# Substitutions in a minibinder against a TnsA endonuclease N-terminal domain-containing protein

The target is a TnsA endonuclease N-terminal domain-containing protein from Bacillales.

Target sequence: MNIQLNVQMKGYFDKKTIDWEDSLMIRKGQPQWKVEQRRLKEGRGQGHGVDYQPYIKTYDFSSKGVRTRSLGWKTGRHHHFMSRDEYHYFLTLEFSDRVVDIREQYPLLPKERTIEIAKELNVSHPSDDNGDPVVMTTDFNITVLGEHSPEDLQDVIRTLKPSLSS

Starting binder: VRLSREAREFAAILTAFLAPDREPAVFLMPGPDGRGDDSYRLFVFENRRRVPVTRETRRVYPARIARLR

Predicted structure:
């Protein structure tokens, strides 16, 4: 019996069960489109404020990297971070009076558009081990008060990349 | 300090997707190790766009803060 079916239908089952199924699918070389379809069905990347679901969550992966989950004061939800850099940057956002929403692990959808852009620019699109393009994410989509009118909100997309000098 | 080719290409796709008519802002900031004056470790790419006025954004962001002031 496929454990994955029970988890998706209930939505509240053990996070370890979800992580196990994702780990198993990765070990079996499951195509990225299946992972993508499941995430989109779950509403990953949709919503604002407390209703937002990040595209990538800490329990999607079992053991790699530093991953952190933190309750956000501005949003009233738990946020998911894949590195210390992301977590520390998130803390600076929580202290800003101009920030009204923080959407981490924000997907660039539809994927076909980023693939088309990569071709137009003659650059490599992020891909999995099979060479299949993956959904690109940005670390933060930050909603802030507008510069000229506080009534006009802006999305400020910020992506963190470590330098090579270390 | 510098970016990898992969990170530069990632940022190029991201910029063209989010704000094709505007150059991104690029910042350097210290990483979590907190090393001081010569230890900027993190490139931050910034793209800005207006939040569309929709039924959901009006509901989630009441008064767009203006009503609170």
């Amino acid at each position: 019996m496929n454990i994955q079916l029970n988890v998706q239908m209930k939505g509240y089952f053990d996070k370890k069960t979800i992580d196990w199924e994702d780990s198993l699918m990765i070990r079996k070389g499951q195509p990225q489109w299946k992972v993508e379809q499941r995430r989109l069905k779950e509403g990953r990347g949709q919503g604002h404020g407390v209703d937002y679901q990040p595209y990538i969550k800490t329990y999607d992966f079992s053991s790699k990297g530093v991953r952190t989950r933190s309750l956000g004061w501005k949003t009233g939800r738990h946020h998911h971070f894949m590195s210390r850099d992301e977590y520390h940057y998130f803390l600076t956002l929580e202290f800003s009076d101009r920030v009204v929403d923080i959407r981490e692990q924000y997907p660039l959808l539809p994927k076909e558009r980023t693939i088309e852009i990569a071709k137009e620019l003659n650059v490599s699109h992020p891909s999995d081990d099979n060479g299949d393009p993956v959904v690109m994410t940005t670390d933060f989509n930050i909603t802030v008060l507008g510069e000229h009118s506080p009534e006009d909100l802006q999305d400020v997309i910020r992506t963190l990349k470590p330098s090579l000098s270390s | 300090v510098r970016l990898s080719r992969e990170a530069r290409e990632f940022a190029a796709i991201l910029t063209a997707f989010l704000a094709p008519d505007r150059e991104p802002a690029v910042f350097l900031m210290p990483g979590p190790d907190g090393r001081g004056d010569d230890s900027y470790r993190l490139f931050v790419f910034e793209n800005r766009r207006r939040v569309p006025v929709t039924r959901e954004t009006r509901r989630v962001y009441p008064a767009r803060i203006a009503r609170l002031r």

Every structure and outcome described here was computed, and none rests on a binding measurement.

## Ile13→Ser/Ile65→Tyr

Ile13→Ser/Ile65→Tyr was predicted to be strongly deleterious relative to the starting design, which remained the running best. Ile13, in the binder's first helix, had nestled among target Thr114, Ile117, Ala118, Val123, His125 and Met136, whereas Ile65, in the third helix, only grazed target Leu153. The variant could not be placed reliably on the target. Putting a small polar serine into a largely hydrophobic pocket is the likelier cause, although neither substitution was tested alone.

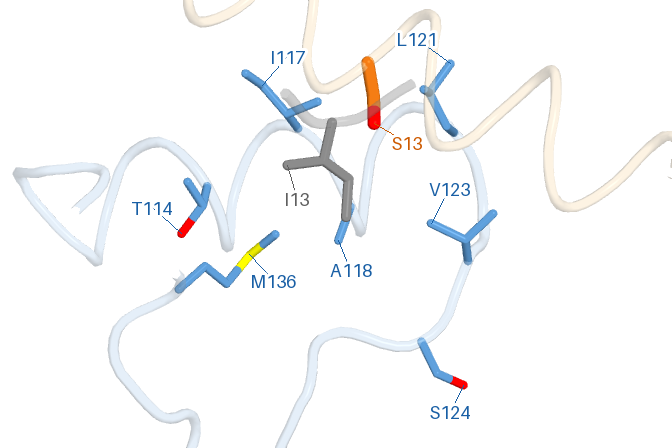
Ile13→Ser near target Thr114, Ile117, Val123 and Met136, with the old side chain gray, the new one orange and target residues blue. Throughout, dashed lines are the polar contacts of just the one model drawn; some don't hold up in repeat predictions, and the text doesn't count them.

## Leu42→Tyr/Val44→Ser/Arg64→Leu

The prediction for Leu42→Tyr/Val44→Ser/Arg64→Leu was neutral, leaving the running best unchanged. On the binder's second strand, Tyr42 kept leucine's contacts with target Asp85 and Leu160, reached Pro162 and hydrogen-bonded to Asp85. Ser44 replaced valine's packing against target Arg158 with a hydrogen bond, while position 64 moved from target Leu153 to Val100 and Asp101. New hydrogen bonds may bring little when the same groups could otherwise bond to water.

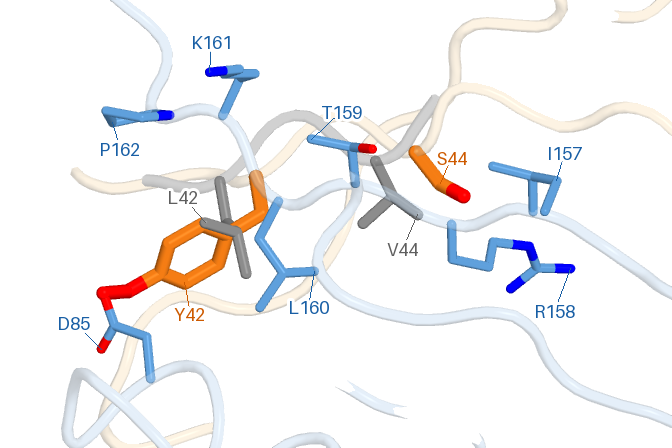
Leu42→Tyr and Val44→Ser beside target Asp85, Arg158, Leu160 and Pro162.

## Asp33→Ala/Glu46→Gln

Asp33→Ala/Glu46→Gln was also predicted to be neutral and was not kept. The binder's loop residue Asp33 had only brushed target Arg84, so alanine had little to lose. Glu46, on the second strand, had lain against target Val156 and formed a salt bridge with Arg158, yet glutamine held no lasting contact. That salt bridge appeared dispensable, at least in this combination.

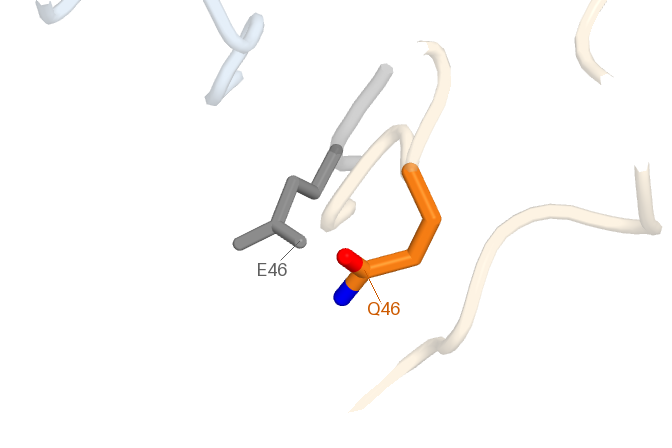
Glu46→Gln, with the old binder overlaid on the new pose and no target residue near enough to draw.

## Asn47→Phe

Asn47→Phe was predicted to be beneficial and became the running best. The backbone of this second-strand residue hydrogen-bonded to that of target Ile157 both before and after, but phenylalanine also laid its ring against the isoleucine side chain. Binder Leu42 additionally reached target Pro162. The gain probably came from covering a hydrophobic side chain that polar asparagine suited poorly, while preserving the pairing between strands.

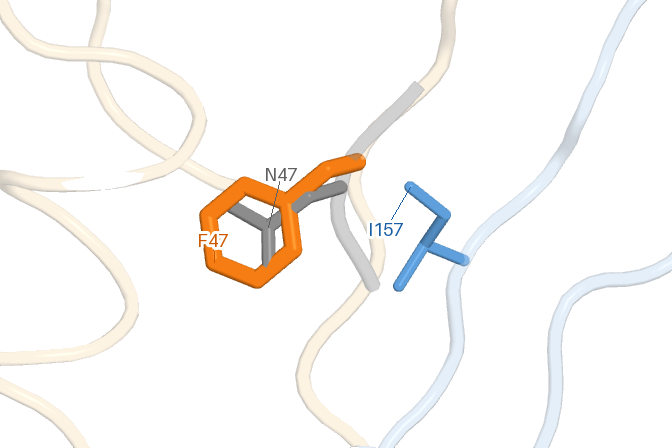
Asn47→Phe next to target Ile157.

## Pro32→Tyr/Phe43→Trp/Val60→Ser

Pro32→Tyr/Phe43→Trp/Val60→Ser gave a neutral prediction, so the running best stood. In a binder loop, Tyr32 stayed against target Arg84 and His88, while its backbone hydrogen bond switched from His88 to Asp85. Trp43 preserved the backbone pairing with target Lys161 and the contact with Ser163. Ser60, in the second helix, touched target His48 as valine had. The side chains changed considerably in size or polarity, but their partners were much the same.

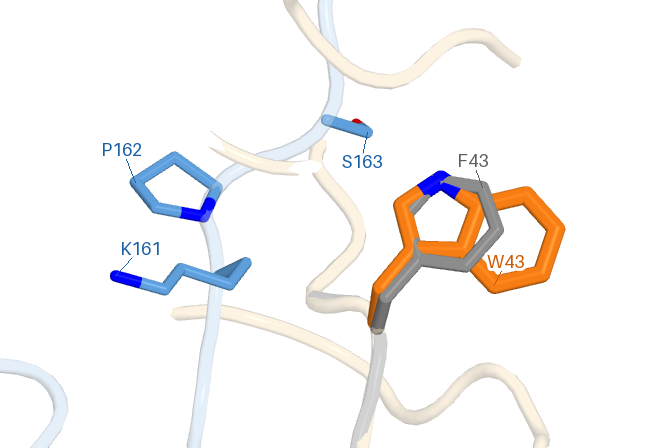
Phe43→Trp alongside target Lys161, Pro162 and Ser163.

## Ala7→Val/Arg41→Ser/Glu56→Tyr

Ala7→Val/Arg41→Ser/Glu56→Tyr was predicted to be deleterious and was dropped. Val7, in the binder's first helix, still touched target Lys161, and Ser41 retained the backbone hydrogen bonds to target Ser163. Tyr56 even turned a glancing contact with target His48 into packing and a hydrogen bond. Elsewhere, binder Phe10 lost target Pro126 but gained Thr159, and Leu14 traded Thr159 for Thr138, suggesting a small helix shift. These contacts do not clearly explain the decline.

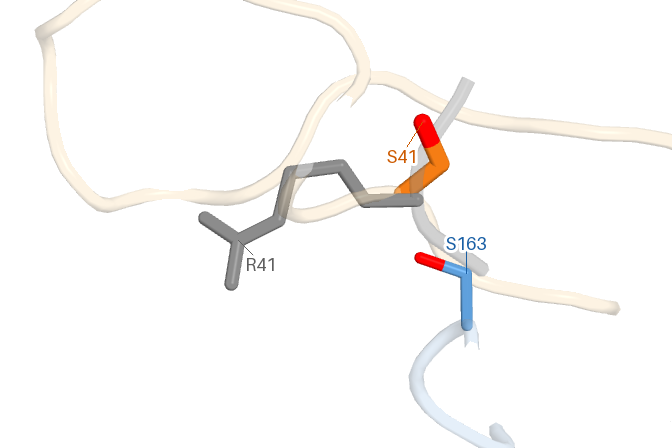
Arg41→Ser beside target Ser163.

## Tyr40→Gln

On its own, Tyr40→Gln was predicted to be neutral and was not retained. This tyrosine, in the loop before the binder's second strand, had only skimmed target Ser163, and glutamine found no consistent partner. With so little contact to begin with, the ring apparently contributed little.

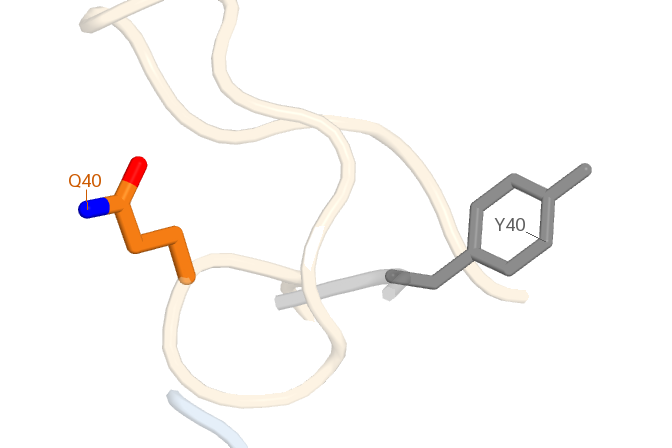
Tyr40→Gln, with the old binder superimposed on the new pose and no target residue within drawing range.

## Glu9→Phe

Glu9→Phe likewise had a neutral predicted effect, and the running best stayed. Glu9, in the binder's first helix, had rested against target Val123 and hydrogen-bonded to the backbone of Ser124. Phenylalanine lost that bond but lay against both residues. The added nonpolar contact may have offset the loss, or neither interaction may have mattered much.

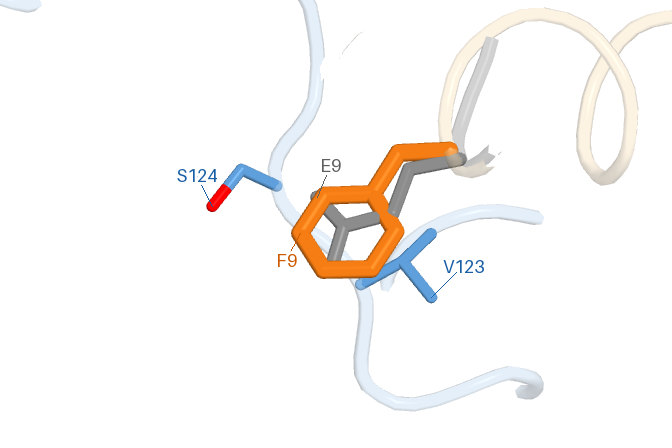
Glu9→Phe against target Val123 and Ser124.

## Glu46→Lys

The charge reversal Glu46→Lys was predicted to be deleterious and was rejected. Lysine kept the contact with target Val156 but lost both the packing and the salt bridge with Arg158. Binder Arg41 also changed its backbone partner from target Ser163 to Lys161, suggesting a disturbed strand pairing. Because glutamine had been tolerated at position 46, placing a positive charge near Arg158 explains the result better than losing the salt bridge does.

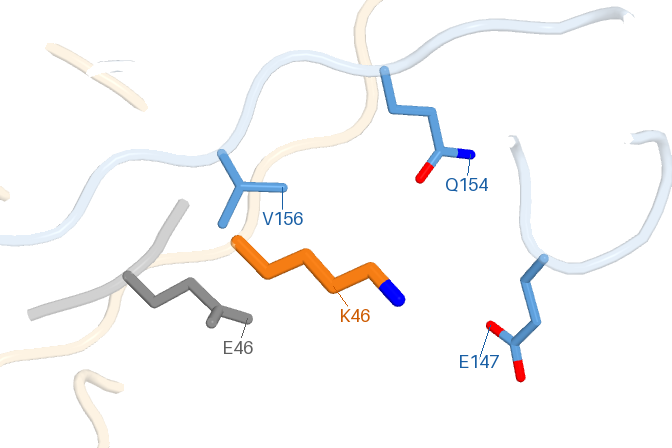
Glu46→Lys near target Glu147, Gln154 and Val156, with the old binder overlaid on the new pose.

## Val1→Arg/Pro32→Ala

A beneficial effect was predicted for Val1→Arg/Pro32→Ala, which became the running best. At the binder's N-terminus, arginine touched target Ser163 as valine had. Ala32 kept proline's contacts with target Arg84, Asp85 and His88, while its backbone hydrogen bond moved from His88 to Asp85. Removing proline frees a backbone NH and may let the loop settle. However, Tyr32 had made the same switch in a neutral variant, and neither substitution here can be credited alone.

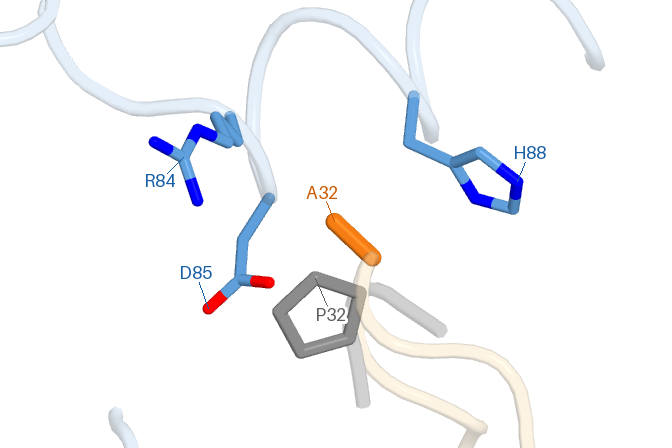
Pro32→Ala facing target Arg84, Asp85 and His88.

## Arg22→Tyr/Arg41→Leu/Ala66→Arg

Arg22→Tyr/Arg41→Leu/Ala66→Arg was predicted to be beneficial and was carried forward as the running best. Binder loop residue 22, previously without a stable partner, now placed a tyrosine against target Ile157. Leu41 maintained the backbone bonds to target Ser163, and Arg66 lost alanine's faint contact with target Glu151. Binder Arg49 also gained a salt bridge to target Asp155. Further covering of Ile157 is a plausible explanation, echoing Phe47, but the tyrosine was never tested separately.

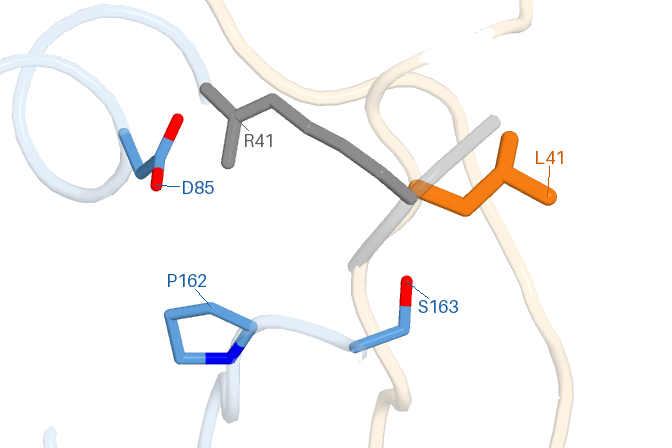
Arg41→Leu near target Asp85, Pro162 and Ser163.

## Phe17→Ile/Phe47→Asn

For Phe17→Ile/Phe47→Asn the prediction was deleterious, and the running best was kept. Phe17, in the binder's first helix, had spanned target Leu108, Leu109, Arg113, Thr114 and Ile117, whereas isoleucine reached only Arg113 and Ile117. Asn47 left target Ile157 and bonded through its backbone to Gln154 and Asp155, suggesting that the strand had slipped. Either substitution could have contributed, but only position 47 had independent evidence, from the earlier gain with phenylalanine.

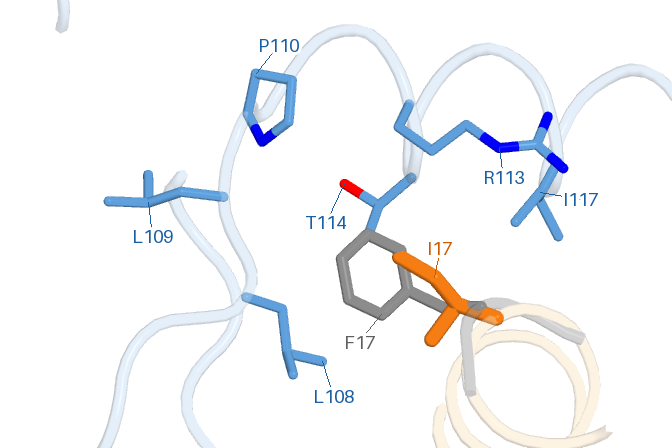
Phe17→Ile beside target Leu108, Leu109, Arg113, Thr114 and Ile117.

## Leu14→Ile

Leu14→Ile was predicted to be neutral and was not adopted. Both side chains reached from the binder's first helix to target Leu108. They match in size and are similarly hydrophobic, and this site apparently did not distinguish their branching.

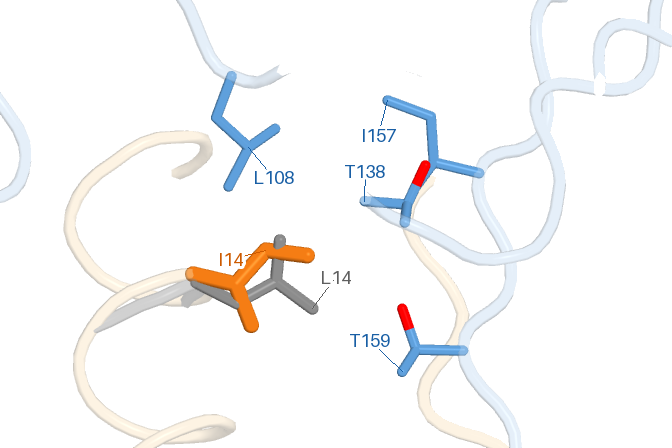
Leu14→Ile among target Leu108, Thr138, Ile157 and Thr159.

## Glu9→Gln/Tyr40→Ser/Leu68→Phe

Glu9→Gln/Tyr40→Ser/Leu68→Phe came out neutral in the prediction and did not replace the running best. Gln9 kept target Val123 but lost the hydrogen bond to Ser124. Binder Tyr40 had by now come to hydrogen-bond with target Asp85 and rest against Pro162, and serine gave up both. Phe68, in the third helix, lost leucine's marginal contact with target Pro150. These interactions seemed to be peripheral.

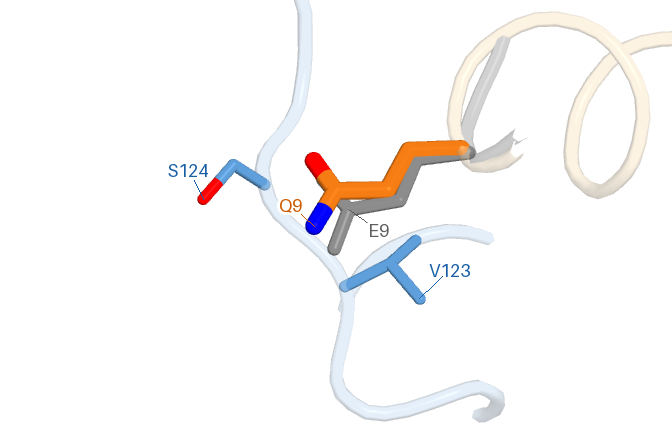
Glu9→Gln beside target Val123 and Ser124.

## Leu3→Phe/Phe45→Leu/Glu46→Trp

Leu3→Phe/Phe45→Leu/Glu46→Trp was predicted to be strongly deleterious and was discarded. Near the binder's N-terminus, position 3 moved from target Lys161 to Pro162 and Ser163. Phe45 had paired with the backbone of target Thr159 and leaned against Lys161, but leucine only grazed the target strand. Trp46 touched target Val156 and Arg158 without a salt bridge. Loosening the middle of the strand pairing probably hurt, although the blame cannot be assigned to one substitution.

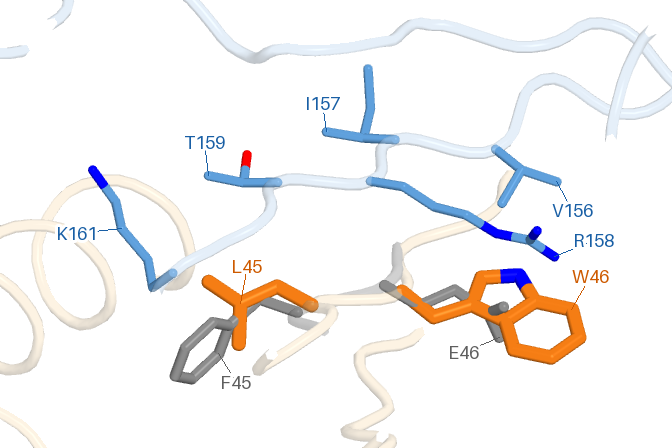
Glu46→Trp and Phe45→Leu along target Val156, Arg158, Thr159 and Lys161.

## Glu9→Leu/Phe10→Ile/Glu46→Arg

A strongly deleterious effect was also predicted for Glu9→Leu/Phe10→Ile/Glu46→Arg, so the running best remained. Leu9 kept target Val123 and lost the Ser124 hydrogen bond, a loss tolerated before. Binder Phe10 had sat against target Pro126, Met136 and Lys161, which the shorter isoleucine scarcely reached. Arg46 brought a positive charge close to target Arg158. Poorer packing of the helix and charge repulsion on the strand may have compounded each other.

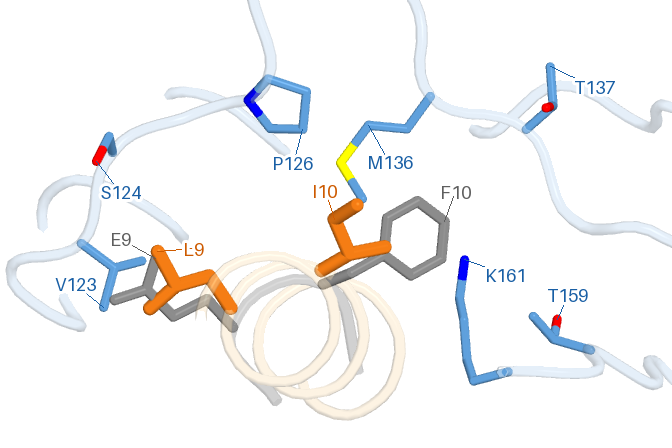
Phe10→Ile and Glu9→Leu near target Val123, Pro126, Met136 and Lys161.

## Glu9→Arg/Phe10→Tyr/Arg67→Lys

Glu9→Arg/Phe10→Tyr/Arg67→Lys was predicted to be neutral and was not carried forward. Arg9 lay against target Val123 and Ser124 and hydrogen-bonded to the latter. Tyr10 kept target Met136 and Lys161, exchanged Pro126 for Thr159, and hydrogen-bonded to the backbone of Thr137. Binder position 67 had no persistent target contact with either residue. Retaining an aromatic ring apparently kept position 10 well seated, whereas isoleucine had fallen short.

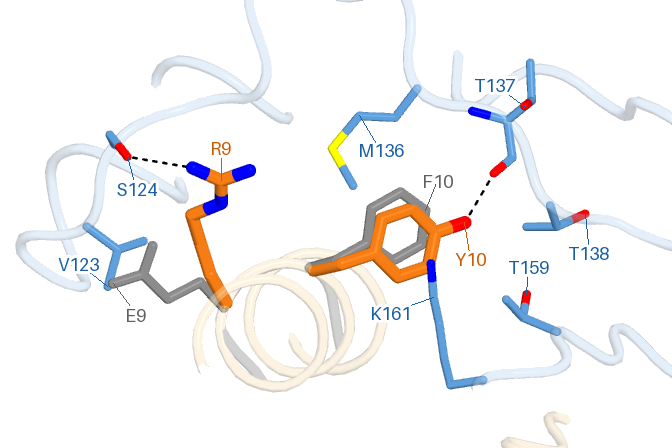
Phe10→Tyr and Glu9→Arg beside target Val123, Ser124, Met136, Thr137 and Lys161.

## Glu9→Gln/Phe17→Ser/Arg64→Pro

The predicted effect of Glu9→Gln/Phe17→Ser/Arg64→Pro was neutral, and the running best held. Gln9 again kept only target Val123. Ser17 gave up phenylalanine's broad packing and merely brushed target Leu108, Thr114 and Ile117. Pro64 lost a salt bridge with target Asp97 but also removed a positive charge near Lys74, changes that may have cancelled. The contacts do not explain why losing Phe17 cost so little, but the result points toward Phe47→Asn as the likelier problem in Phe17→Ile/Phe47→Asn.

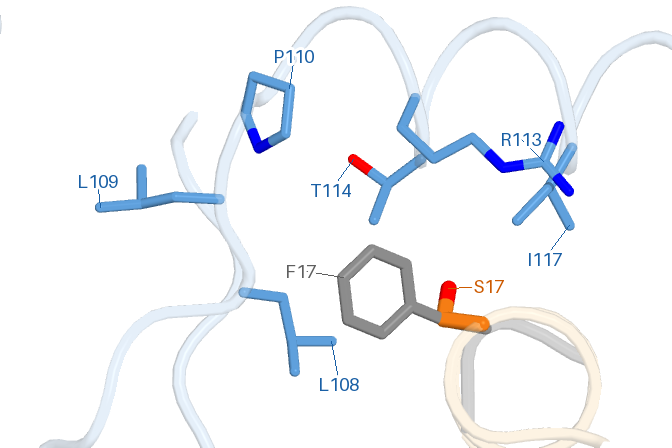
Phe17→Ser facing target Leu108, Leu109, Arg113, Thr114 and Ile117.

## The final design

The best design overall carried Val1→Arg/Arg22→Tyr/Pro32→Ala/Arg41→Leu/Asn47→Phe/Ala66→Arg. It was predicted to be far better than the starting binder, and its interface was modelled with confidence.

Final binder: RRLSREAREFAAILTAFLAPDYEPAVFLMPGADGRGDDSYLLFVFEFRRRVPVTRETRRVYPARIRRLR

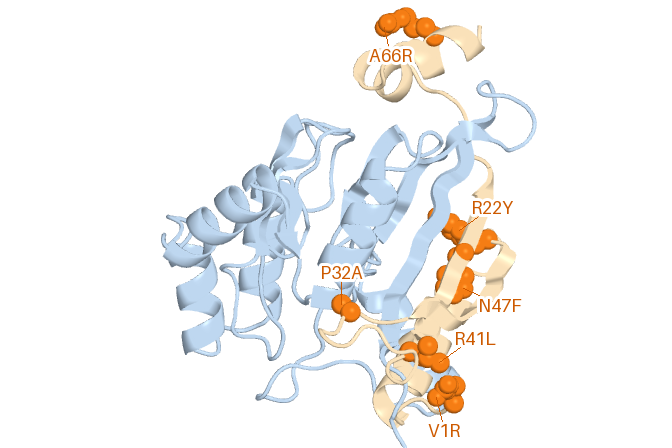
The whole final complex, with the target pale blue, the binder pale orange and side chains that differ from the start shown as orange spheres.

## What this target wants from a binder

The predictions favor a binder strand, here residues 41 to 49, paired backbone to backbone with the target stretch from Asp155 to Ser163. An aromatic side chain at binder position 47, covering target Ile157, had the clearest support, and Tyr22 may reinforce it. Phe45 appeared worth keeping. Binder position 46, facing target Arg158, accepted glutamate or glutamine, while every variant with lysine, arginine or tryptophan there fared worse.

On the binder's first helix, the predictions favor a hydrophobic residue such as isoleucine at position 13, in the pocket around target Ile117, Val123 and Met136, and an aromatic residue at position 10. Both inferences come from combined substitutions. Leucine and isoleucine served equally at position 14, and Phe17 seemed less essential than its broad contacts suggested.

Binder positions 9, 40 and 64 tolerated varied chemistry, and alanine at 32, facing target Asp85, belonged to a beneficial pair. The main things the predictions advise against are a positive charge beside target Arg158, smaller side chains at binder positions 10, 13 and 45, and changes that disturb the strand pairing.